Fitting a minibinder to a chorismate pyruvate-lyase family protein

A protein surface that mixes greasy side chains, charged groups and exposed backbone poses an awkward chemical problem. A binder has to cover the nonpolar parts while compensating any polar group that it cuts off from water. Here that surface belonged to a chorismate pyruvate-lyase family protein from Bacteroidota, and the starting design was an 82-residue minibinder that faced it with two helices.

Target sequence: MYKQNNEFTNVDYILYELMHTTKSTTKLMERIAKMTLNVDLIKQSQYTVNEKFFLKRQTLLFFSSVYQPIIYSESLINFCNISHDQQRLLSSGSLTIGRVFSNQEIDKKNITIETIQSKAVMGKLACKSQEIYCKEYEMFVDKINIGIIKEYFSKETIQRAIC

Starting binder sequence: SEEIFDLYEEAFDVLKERKKEALKELKEAGEDSPEAVKKVKKEFFKLKKRLYKLYRKYREADGEGAELFAEAFEEILEEYEQ

Every structure here was predicted, and every verdict on binding was computed from those models rather than measured. Each mutant was built on the best design so far, called the reference, and all replacements were in the binder.

1. The way I see it, F5Y+V37I+Y55F was a predicted gain for binding. On the binder's first helix, Tyr5 kept the old phenylalanine's contacts with target Ala126, Cys127 and Lys128 and added Met122. On the second, Phe55 still lay against target Ala126 and also reached Gly123, while position 37 had no consistent contact before or after. Binder Glu9 gained a salt bridge to target Arg160. Broader coverage may have helped, though no single replacement could be credited. All three were carried forward.

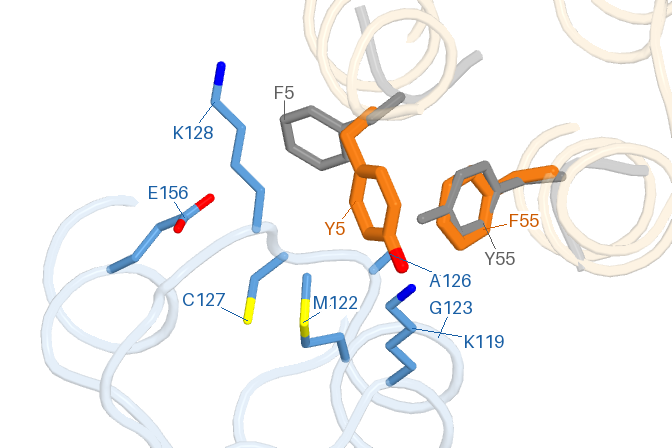
F5Y and Y55F near target Met122, Gly123, Ala126 and Lys128, with old side chains in gray, new ones in orange and target residues in blue. In every panel, a dashed line is a polar contact in that particular model; the text follows the consensus of the predictions, so the two can differ.

2. I'd call R59L a winner for predicted binding. On the second helix, leucine gave up the arginine's hydrogen bond to the backbone of target Lys119 but stayed against Gly123. Binder Tyr5 and Arg56 both gained hydrogen bonds to that glycine's backbone, and binder Glu9 was no longer near the like-charged target Glu156. The shorter side chain perhaps let its neighbours settle better. This mutant became the reference.

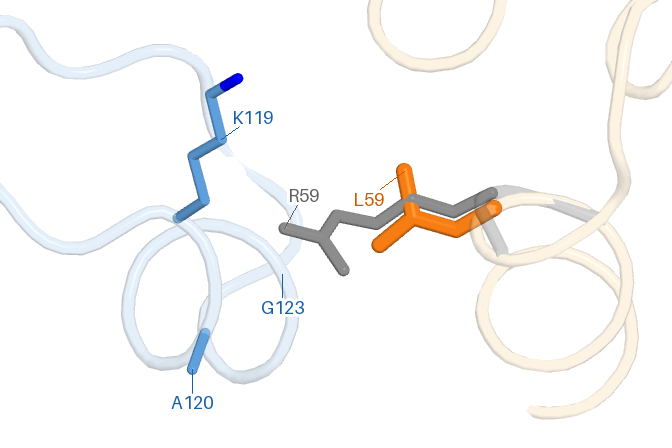
R59L beside target Lys119, Ala120 and Gly123.

3. The binder with E2W+K49R+Y52F was predicted to underperform the reference by a wide margin. Its Trp2 added contact with target Met122, but its Arg49 lacked the lysine's salt bridge to target Asp40. Binder Phe52 lost the tyrosine's hold on target Lys124, including a backbone hydrogen bond. Two conservative-looking replacements had each removed a polar link, and either loss could have mattered.

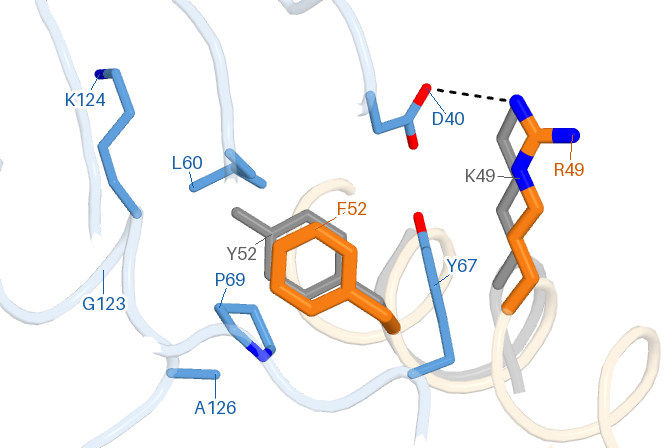
Y52F and K49R with target Asp40, Tyr67, Pro69 and Lys124.

4. As I read the models, F12L was a large loss for binding. Phe12, on the binder's first helix, had spanned Val66 and Gln68 in a target loop, whereas leucine reached only Gln68. The salt bridge from binder Glu9 to target Arg160 also disappeared. The broad ring probably both covered the loop and helped position the helix.

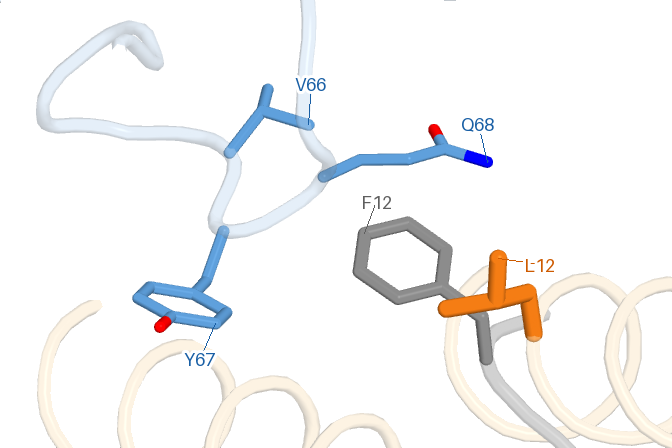
F12L next to target Val66, Tyr67 and Gln68.

5. I'd call K16D+Y52H+R56Q a heavy loser for modelled binding. Binder His52 preserved the hydrogen bond to target Lys124 but no longer nestled against Leu60, Lys124 or Ala126. Binder Gln56 kept only its hydrogen bond to target Gly123, and Asp16 lost the lysine's faint contact with target Cys163. Thinner packing may have outweighed the relief of removing a positive charge near target Lys124.

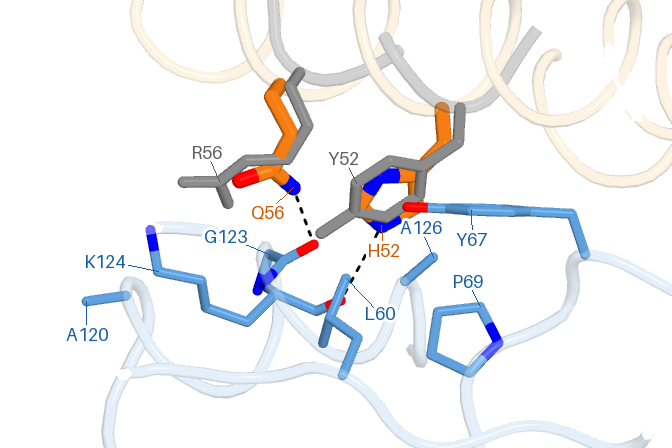
Y52H and R56Q among target Leu60, Tyr67, Gly123, Lys124 and Ala126.

6. The binder with D6E+F45D+Y52D fell far short of the reference in predicted binding. It could not be placed reliably on the target, so its contacts were unknown. Previously, binder Asp6 had paired with target Lys128, while binder Phe45 and Tyr52 had covered a patch including target Leu60, Phe62 and Tyr67. Carboxylates are costly to bury and likely suited that nonpolar patch poorly.

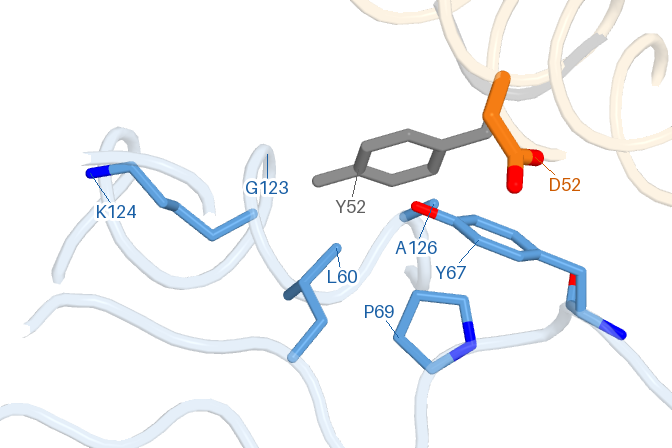
Y52D, laid onto the earlier design's pose, with target Leu60, Tyr67, Pro69 and Lys124.

7. To my eye, Y8I was a loss for predicted binding. Both residues met target Ala126 from the binder's first helix. Elsewhere, binder Phe12 slipped off target Val66, although binder Lys16 gained a hydrogen bond to the backbone of target Cys163. The contacts at position 8 did not explain the result, but swapping a flat ring for a branched side chain may have disturbed its neighbour.

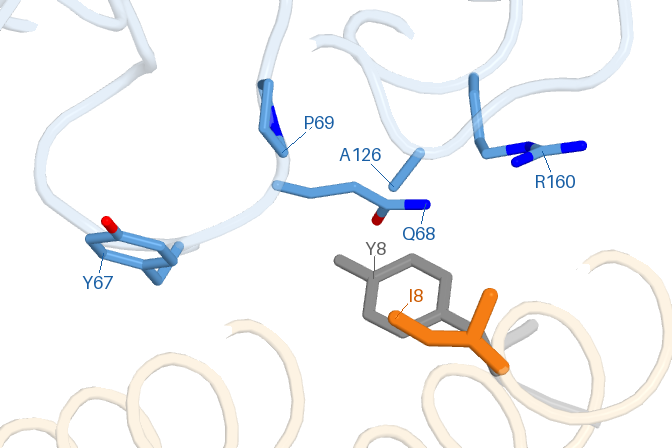
Y8I with target Gln68, Pro69, Ala126 and Arg160.

8. I'd count K48T+Y52H+R56N a loser for computed binding. Binder His52 again kept its hydrogen bond while covering less of the target, and binder Asn56 lost touch with target Lys124. However, where binder Lys48 had only grazed the target loop, threonine rested against Val66 and Tyr67 and hydrogen-bonded to the latter's backbone. That might explain a milder setback than in mutant 5, though other replacements differed too.

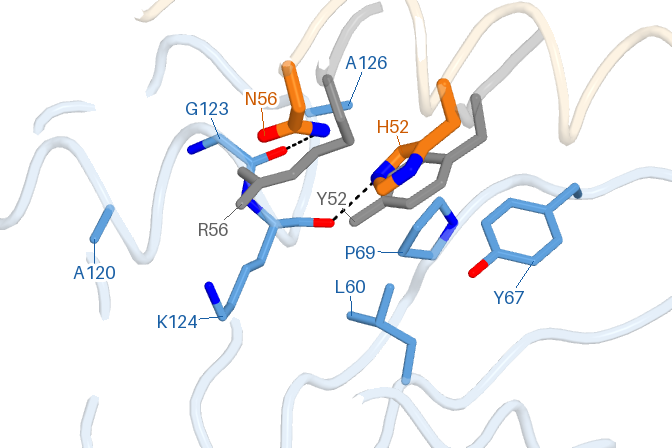
Y52H and R56N facing target Tyr67, Pro69, Gly123 and Lys124.

9. The binder with F55L roughly matched the reference in predicted binding. Leucine held on to target Ala126 but not Gly123, and binder Arg56 lost its hydrogen bond to that glycine. A smaller hydrophobic side chain seemed adequate here, but it offered no advantage, so Phe55 stayed.

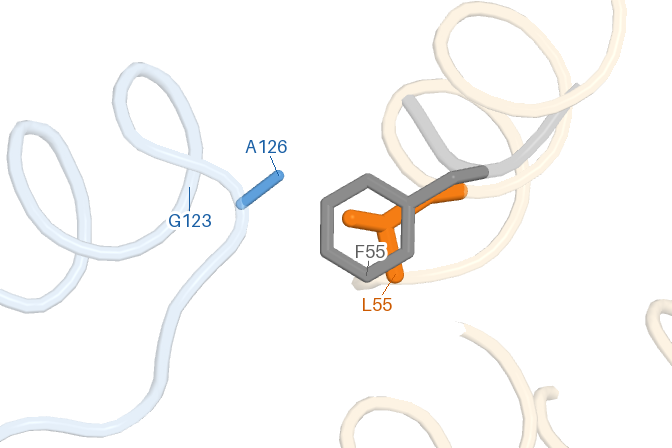
F55L beside target Gly123 and Ala126.

10. The way I see it, F45V was a predicted loss for binding. From the binder's second helix, Phe45 had leaned on the target's aromatic Phe62 and Tyr67. Valine only skimmed target Ser64, Ser65 and Tyr67. It was still hydrophobic, but apparently too short to fill the ring's place.

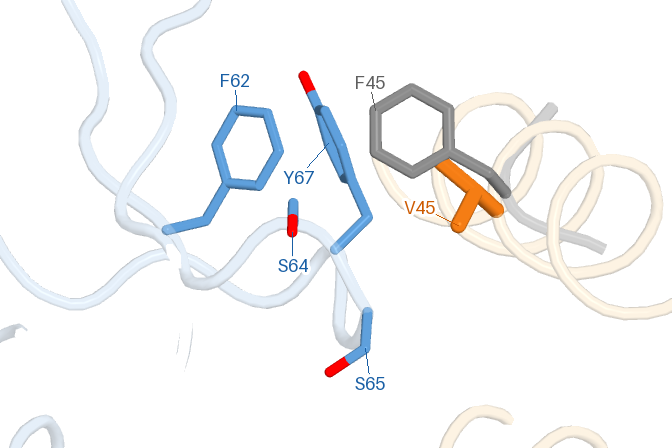
F45V near target Phe62, Ser64, Ser65 and Tyr67.

11. I'd call Y52F a big loser for predicted binding. The ring still touched target Leu60, Tyr67, Pro69 and Ala126, but without its hydroxyl it lost both the packing and the backbone hydrogen bond at Lys124. Binder Arg56 also came away from target Gly123. The hydroxyl appeared to anchor this region, and its removal alone could have accounted for mutant 3.

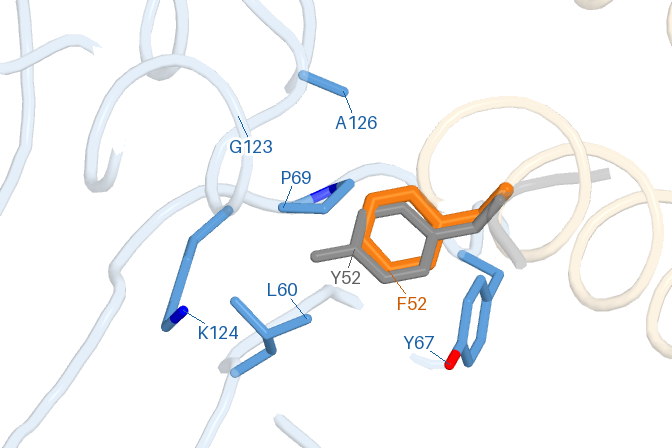
Y52F among target Leu60, Tyr67, Pro69, Lys124 and Ala126.

12. The binder with F45Y+K48S+Y52R badly underperformed the reference in the models. Its Arg52 left the tyrosine's site for target Asp40, Phe62 and the backbone of Tyr67. It formed a salt bridge with Asp40, but binder Lys49 lost its own. Binder Tyr45 kept only target Phe62, while binder Ser48 touched target Tyr67. The new polar links seemingly could not make up for the vacated site.

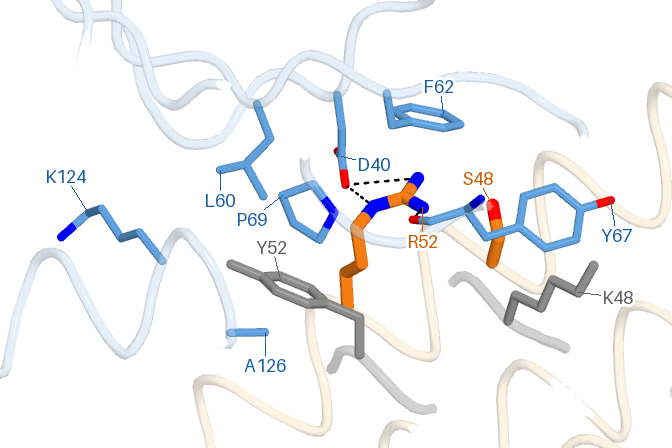
Y52R and K48S with target Asp40, Phe62, Tyr67 and Lys124.

13. As I see it, K48Q was a gain for predicted binding. The lysine, on the binder's second helix, had merely brushed target Ser65 and Tyr67. Glutamine settled against Tyr67 and hydrogen-bonded to its backbone, and binder Phe45 picked up target Val66. A neutral amide can both donate and accept hydrogen bonds and is cheaper to bury than a charge, which plausibly suited this loop. This mutant became the reference.

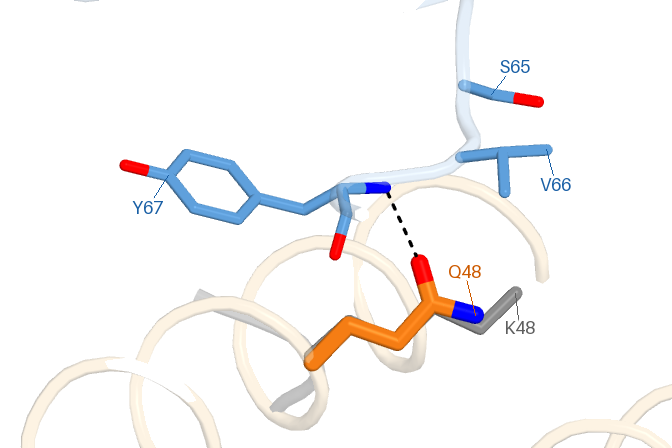
K48Q alongside target Ser65, Val66 and Tyr67.

14. I'd call E2V+Q48I+R56F a major loser for modelled binding. Binder Ile48 lay against target Val66 and Tyr67, and binder Phe56 against target Gly123 and Lys124, but both positions lost their hydrogen bonds to the backbone. Binder Val2 scarcely reached target Lys128. New salt bridges formed elsewhere, while the one to target Arg160 broke. Trading polar links for grease may have hurt, though the blame could not be divided.

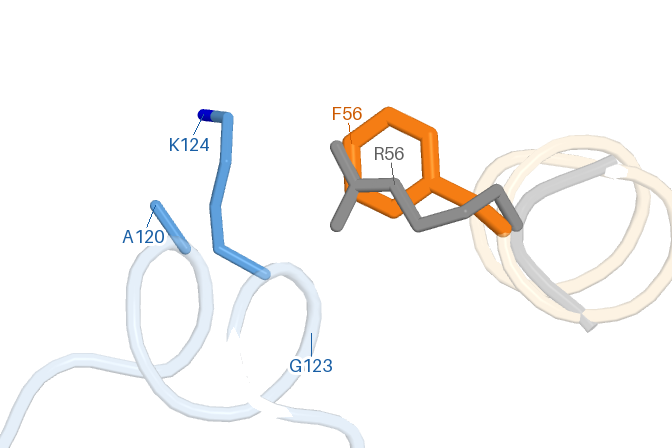
R56F beside target Ala120, Gly123 and Lys124.

15. The binder with E2Y was predicted to bind about as well as the reference. Near the start of the first helix, tyrosine kept the glutamate's contact with target Lys128 and added Met122. Extra contact at this edge apparently bought little, and Glu2 was retained.

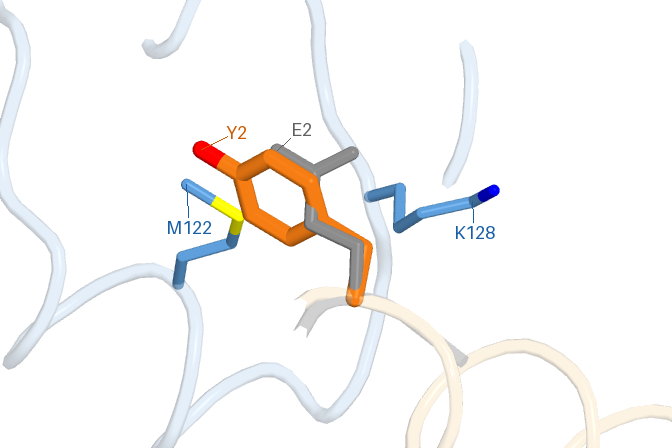
E2Y next to target Met122 and Lys128.

The best design was mutant 13, carrying F5Y+V37I+K48Q+Y55F+R59L. It was predicted to bind far better than the starting design, and its interface was modelled with confidence.

Final binder sequence: SEEIYDLYEEAFDVLKERKKEALKELKEAGEDSPEAIKKVKKEFFKLQKRLYKLFRKYLEADGEGAELFAEAFEEILEEYEQ

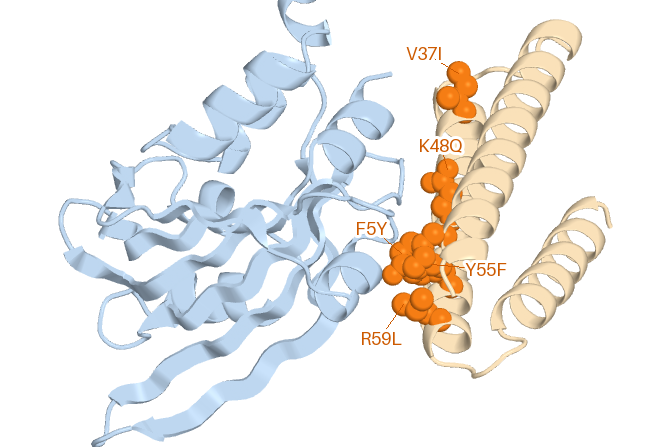
The whole final complex, with the target in pale blue, the binder in pale orange and side chains that differ from the start as orange spheres.

Above all, the predictions favored tyrosine at binder position 52, with its ring against target Leu60, Tyr67, Pro69 and Ala126 and its hydroxyl bonded to the backbone of Lys124. They also preferred aromatic rings at binder positions 8, 12 and 45 to the aliphatic residues tried. Glutamine suited position 48, where it reached the backbone of target Tyr67, and leucine beat arginine at 59. Position 55 accepted phenylalanine or leucine, and position 2 glutamate or tyrosine.

Around that core, the favored design hydrogen-bonded binder Tyr5 and Arg56 to target Gly123, and paired binder Asp6, Glu9 and Lys49 with target Lys128, Arg160 and Asp40, respectively, although none of these binder residues was tested alone. The predictions argued against shrinking the core rings, putting charges in their place, or giving up the hydrogen bonds to the backbone of target Tyr67 and Lys124.